# Design review: a minibinder for a Rhizobium Rap1a protein

The target was the Rap1a immunity protein domain-containing protein from Rhizobium.

Target sequence: MSSIAVATLLAVIASKAPAGFSDVSQLSADCGASRQLVSGYVIGWLDKWNRDDFVARRGIAQSIPNARAMTNWAYFGESVGVDICIPAQVDAAKITAMFCDFLIHNPTLRDVPAEDVMSTFTGLNFSCDEK

Starting binder sequence: RRRLRLSPEERRRLEEILRKLERFEPRSPEAREKRQGLAAFIQMVLRGPRYVSALSSAWLDVADELVAFMGREGAIDAGDVRLLREIVDRLKAM

All structures and binding effects described here were predicted by computation, and none was measured experimentally.

## Round 1: Position 59

Substituting W to F at position 59, in the binder's fourth helix, was predicted to be neutral, so the starting design remained the reference. F59 kept tryptophan's contacts with target I60, S63, P65, A69 and M70 but lost its hydrogen bond to the I60 backbone. Covering this largely nonpolar patch seemed to matter more than the bond.

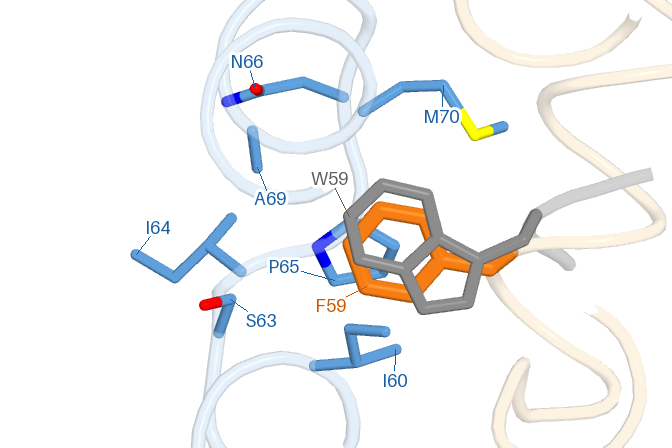
W to F at position 59, with the old side chain in gray, the new one in orange and target residues, including I60, P65 and M70, in blue. In every panel, a dashed line is a polar contact in that particular model; the description keeps to bonds found in a majority of the models.

## Round 2: Position 47

R to K at position 47, in the second helix, left predicted affinity about the same and was not kept. Arginine had formed a salt bridge with target E78, whereas lysine found no lasting partner. Salt bridges appeared from binder R3 to target D129 and from binder R50 to target D83, possibly offsetting the loss.

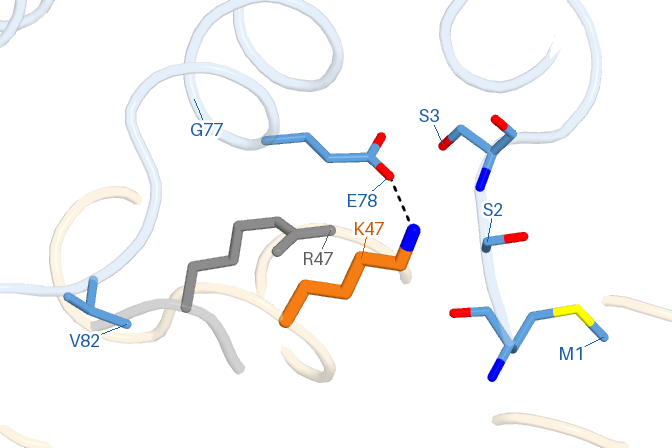
R to K at position 47, with target G77, E78 and V82.

## Round 3: Position 41

With F to L at position 41, in the second helix, the design was about as likely to bind, by the model, and the reference stood. Both side chains rested against target M70, suggesting that this hydrophobic contact did not require an aromatic ring.

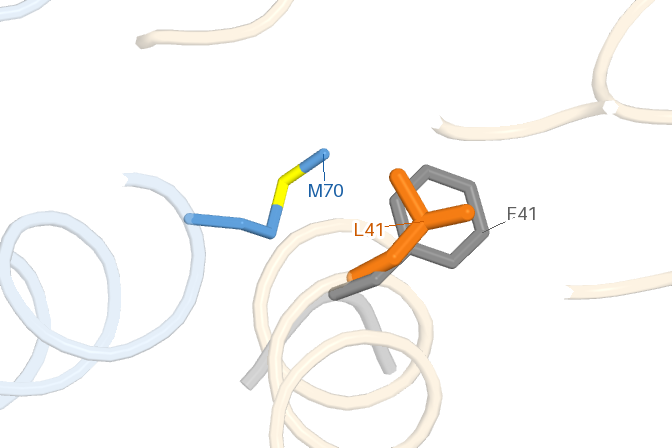
F to L at position 41, with target M70.

## Round 4: Position 43

Q to S at position 43, also in the second helix, made no appreciable difference to predicted affinity and was set aside. Glutamine had only grazed target E78, so the shorter serine probably gave up little by losing touch. Elsewhere, binder Y51 gained a contact with target R57.

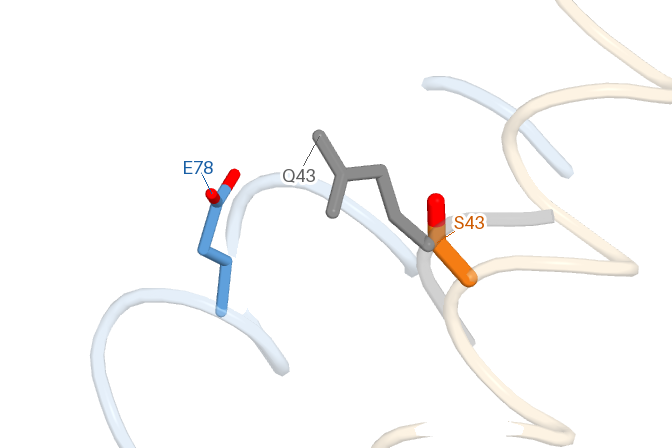
Q to S at position 43, with target E78.

## Round 5: Positions 23 and 44

Together, R to Y at position 23 and M to Y at position 44 were predicted to be neutral, and neither was retained. Position 23, in the first helix, made no steady target contact with either side chain. In the second helix, Y44 preserved methionine's contacts with target M70 and A74, hydrogen-bonded to their backbones and reached target W73.

Binder R50 also gained contact with target V80 and a hydrogen bond to the target G81 backbone, and was no longer close to the like-charged target R57. The contacts did not explain why these additions brought no net gain.

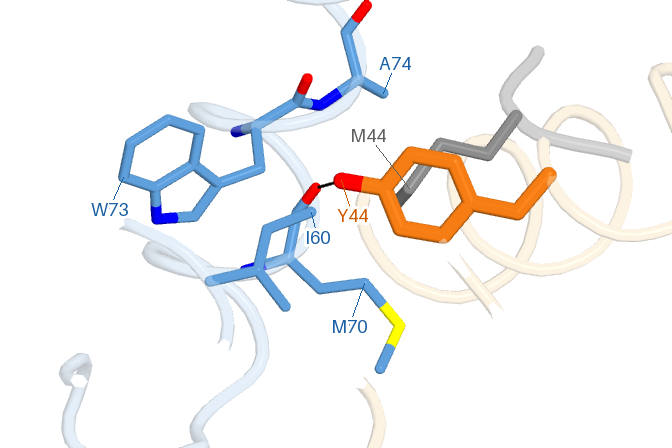
M to Y at position 44, with target I60, M70, W73 and A74.

## Round 6: Position 62

Predicted affinity held steady after V to I at position 62, in the fourth helix, so valine stayed. Isoleucine still met target P65 and N66 but lost M70, while binder A54 gained contact with target I60. The extra carbon apparently offered no better fit.

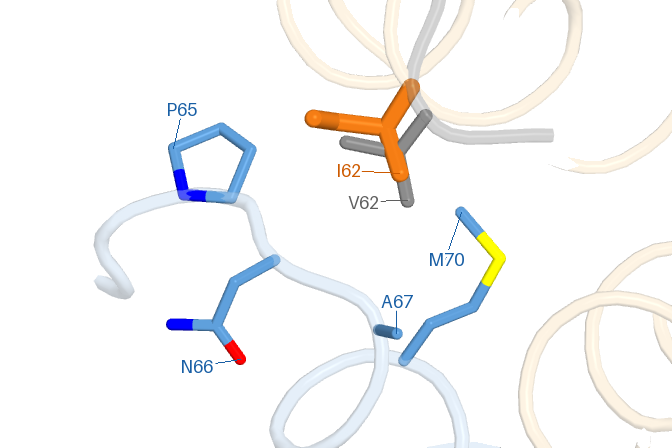
V to I at position 62, with target P65, N66 and M70.

## Round 7: Positions 33 and 49

Combining E to Q at position 33 with P to R at position 49 was predicted neither to stabilize nor to destabilize the complex, and the pair was dropped. In the second helix, uncharged Q33 still touched target R68 but could not keep the salt bridge. In the third, proline had only brushed target D83 and D129, whereas R49 formed a salt bridge with D83 and hydrogen bonds to the backbones of target G77 and G81. The loss and gains may have cancelled, but neither substitution was tested alone.

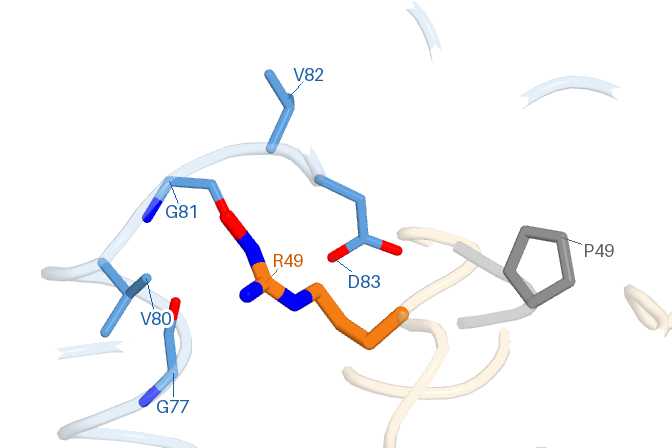
P to R at position 49, with the old binder laid onto the new pose and target G77, G81 and D83 shown.

## Round 8: Position 23

R to T at position 23 was neutral in the prediction and was not adopted. Neither residue engaged the target consistently from this first-helix site, so the interface probably had little to respond to.

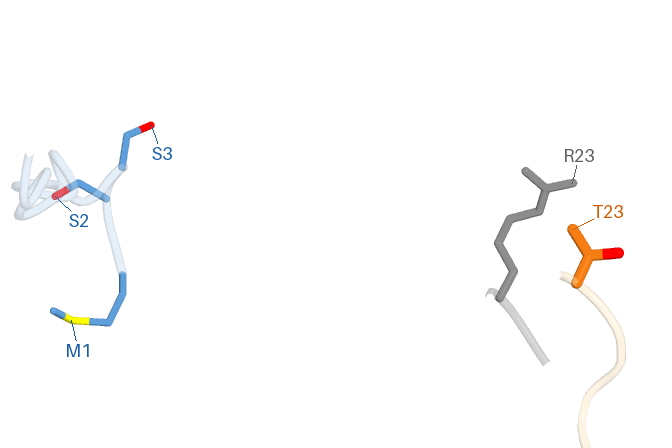
R to T at position 23, with target M1, S2 and S3.

## Round 9: Position 54

By the model, A to Q at position 54, in the third helix, made binding no more or less likely, and alanine remained. A glancing contact with target I60 gave way to a hydrogen bond with target R57. Such bonds compete with water, which may explain the lack of benefit.

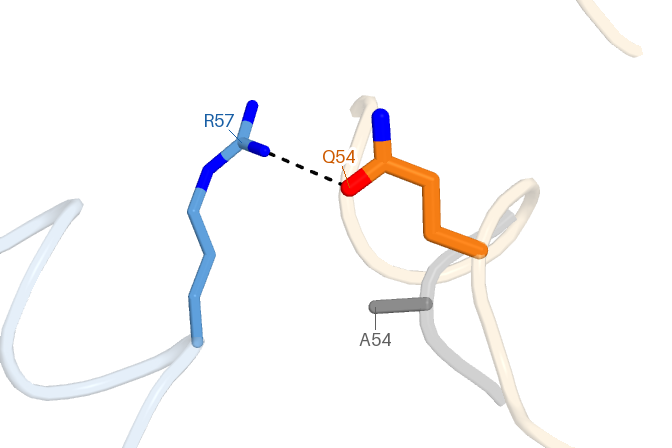
A to Q at position 54, with target R57.

## Round 10: Position 51

With Y to R at position 51, in the third helix, predicted affinity rose, and the variant became the reference. Tyrosine had lain against target A56 and G77. Arginine instead formed a salt bridge with target D53, leaned on I60 and hydrogen-bonded through its own backbone to D83.

Nearby, binder R47, P49 and R50 gained contacts with target V82, D83 and C85, respectively. A long, positive side chain plausibly suited this acidic region and helped its neighbors settle along the target loop.

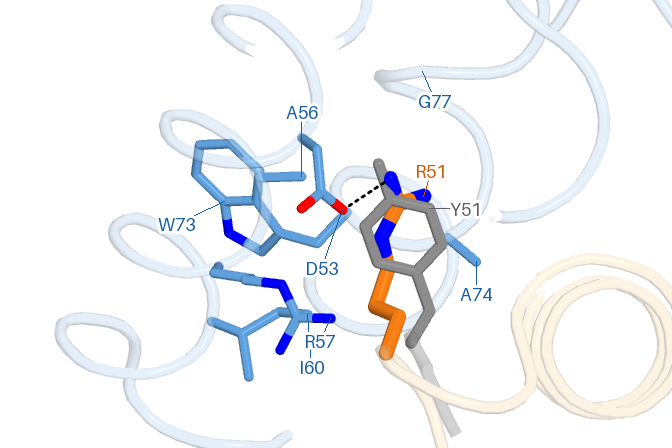
Y to R at position 51, with target D53, A56, I60 and G77.

## Round 11: Position 59

V replaced tryptophan in this round, and the substitution, W to V at position 59, was predicted to destabilize the complex and was rejected. Valine reached only target M70, giving up I60, S63, P65, A69 and the hydrogen bond to the I60 backbone. A salt bridge gained between binder E33 and target R68 did not compensate. Since phenylalanine had been tolerated, lost surface coverage was the likelier cause.

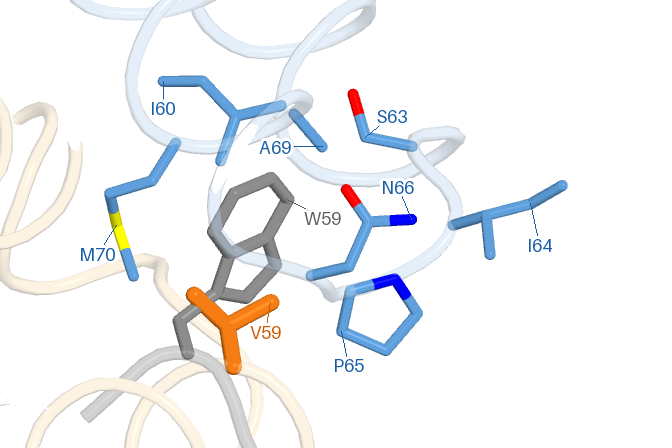
W to V at position 59, with target I60, S63, P65, A69 and M70.

## Round 12: Position 47

R to F at position 47 was predicted to be beneficial and joined R51 in the reference. Phenylalanine retained the contact with target V82 and the backbone-to-backbone hydrogen bond with target D83, while the salt bridge to E78 disappeared. No new contact accounted for the gain. A nonpolar ring may have suited the surface around V82 better than either arginine or lysine.

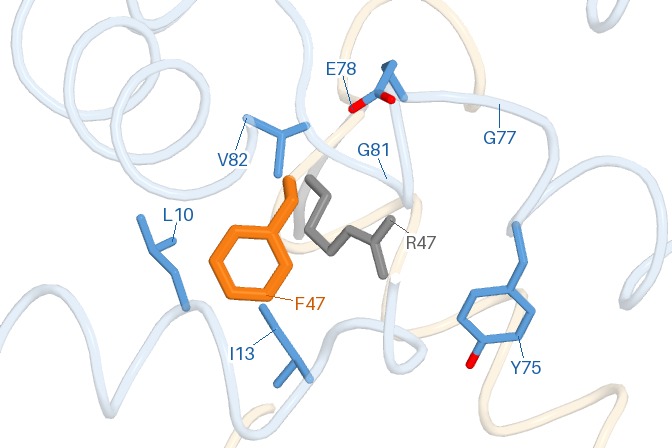
R to F at position 47, with target G77, E78 and V82.

## Round 13: Position 41

After F to V at position 41, predicted affinity fell, so phenylalanine was kept. Valine still touched target M70, but binder R50 lost a hydrogen bond to the backbone of target I84. Given that leucine had been tolerated earlier, valine may have been too short to cover M70 well, or its beta-branching may have suited the helix poorly.

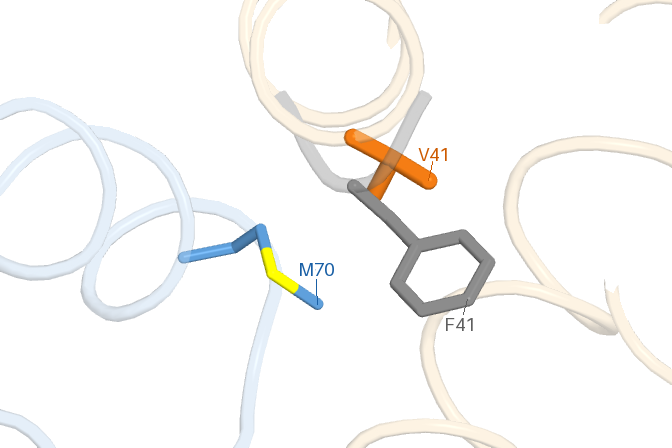
F to V at position 41, with target M70.

## Round 14: Position 44

M to R at position 44 made the design far less likely to bind, by the model, and was discarded. Methionine had nestled against target M70 and A74, but the variant could not be placed reliably, leaving its contacts unknown. Bringing a charge onto this nonpolar surface was a plausible cause, particularly as bulky but uncharged tyrosine had been accommodated.

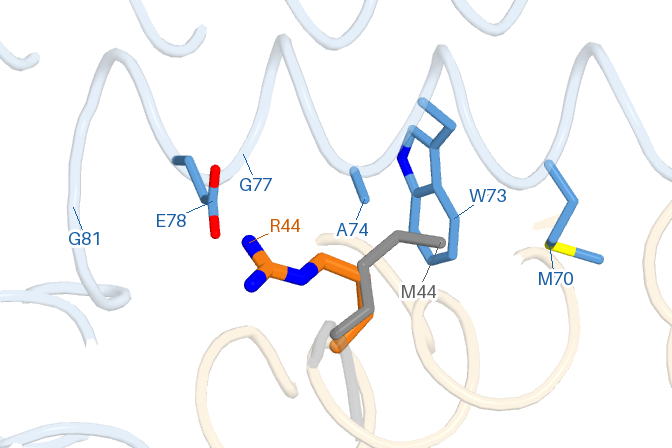
M to R at position 44, with target M70, W73 and A74.

## Round 15: Position 40

A to G at position 40, in the second helix, was predicted to stabilize the complex and was carried forward. Alanine had pressed against target M70 and Y75, whereas glycine only skimmed A74 and Y75. Binder R51 gained contact with target A56, and binder R50 lost its hydrogen bond to the target I84 backbone, so losing that bond was not necessarily harmful. Removing the methyl group may have let the helices settle differently, although the contacts gave no clear explanation.

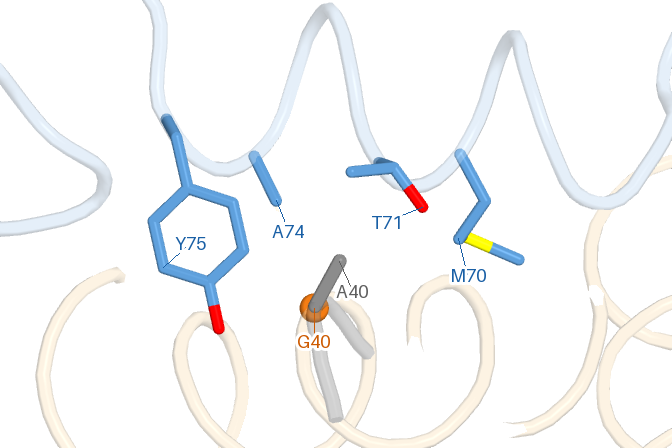
A to G at position 40, with target M70, T71, A74 and Y75.

## Round 16: Positions 43 and 44

When Q to K at position 43 was paired with M to I at position 44, predicted affinity rose, and both entered the reference. Glutamine had by then been touching target Y75 and hydrogen-bonding to the V80 backbone. Lysine instead lay along target A74 and E78, forming a salt bridge with the latter. I44 kept methionine's contact with target A74 but not M70.

Binder F47 shifted from target V82 to G77 and E78, and binder Q36 gained contact with target T71. Packing was lost between binder E33 and target R68, and between binder P49 and target D83. Giving E78 a positive partner while keeping position 44 nonpolar may have helped, but neither substitution could be credited alone.

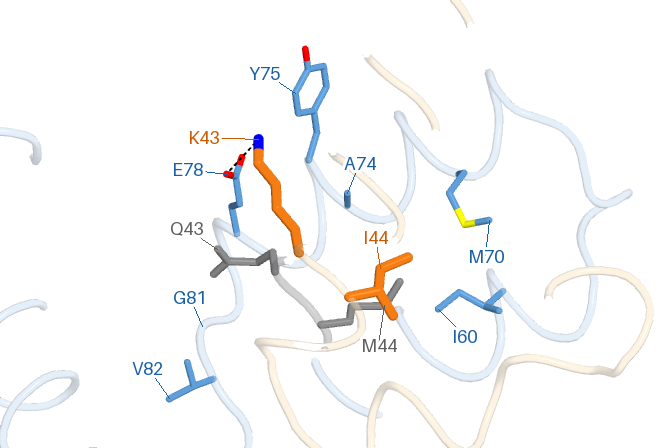
Q to K at position 43 and M to I at position 44, with target M70, A74, Y75 and E78.

## Round 17: Position 1

R to G at position 1 left predicted affinity essentially unchanged and was not kept. Neither residue made a lasting target contact from the binder's N-terminal loop, consistent with the lack of effect.

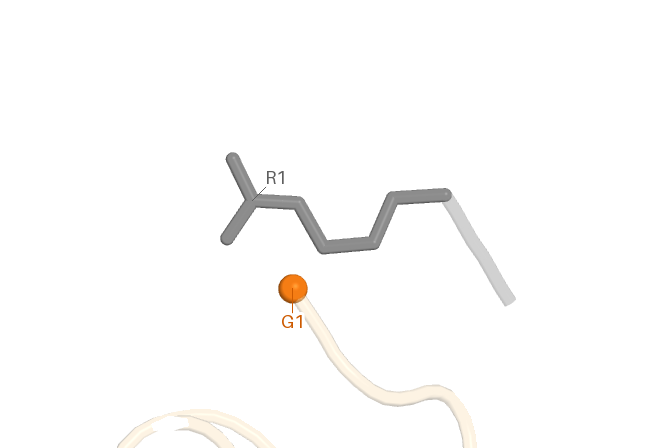
R to G at position 1, with the old binder laid onto the new pose and no target residue close enough to draw.

## The final design

The best design came from round 16. It carried A to G at position 40, Q to K at 43, M to I at 44, R to F at 47 and Y to R at 51. By the model, it was far more likely to bind than the starting design, and its interface was predicted with confidence.

Final binder sequence: RRRLRLSPEERRRLEEILRKLERFEPRSPEAREKRQGLAGFIKIVLFGPRRVSALSSAWLDVADELVAFMGREGAIDAGDVRLLREIVDRLKAM

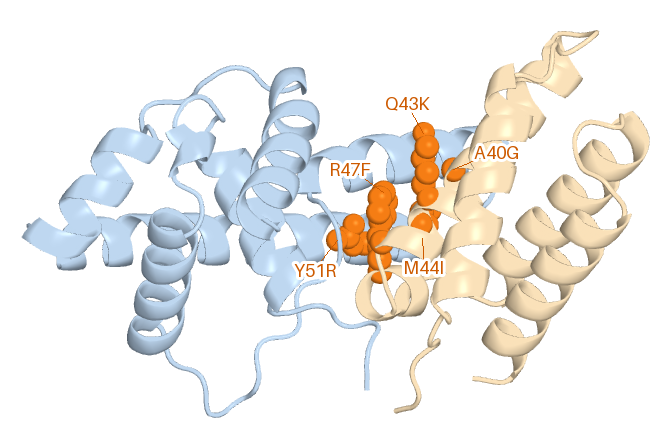
The whole final complex, with the target in pale blue, the binder in pale orange and side chains that differ from the start as orange spheres.

## What the predictions favored

On the target's nonpolar surface around I60, P65, M70 and A74, the predictions favored an aromatic residue at binder position 59, F or L at 41, V or I at 62 and an uncharged, largely hydrophobic residue at 44. Alongside these, glycine was preferred to alanine at 40, and phenylalanine to arginine at 47.

The target's acidic residues were best matched by positive side chains at specific binder positions: R51 at D53 and D83, and K43, tested only with I44, at E78. Binder R50 also paired with target D53, and the backbones of binder Q36 and G37 bonded to target T71, though these positions were never varied.

The predictions argued against shrinking binder positions 41 or 59 to valine, and most strongly against arginine at 44. Extra hydrogen bonds did not reliably help, and substitutions at positions 1 and 23, which lacked steady target contacts, brought no predicted benefit.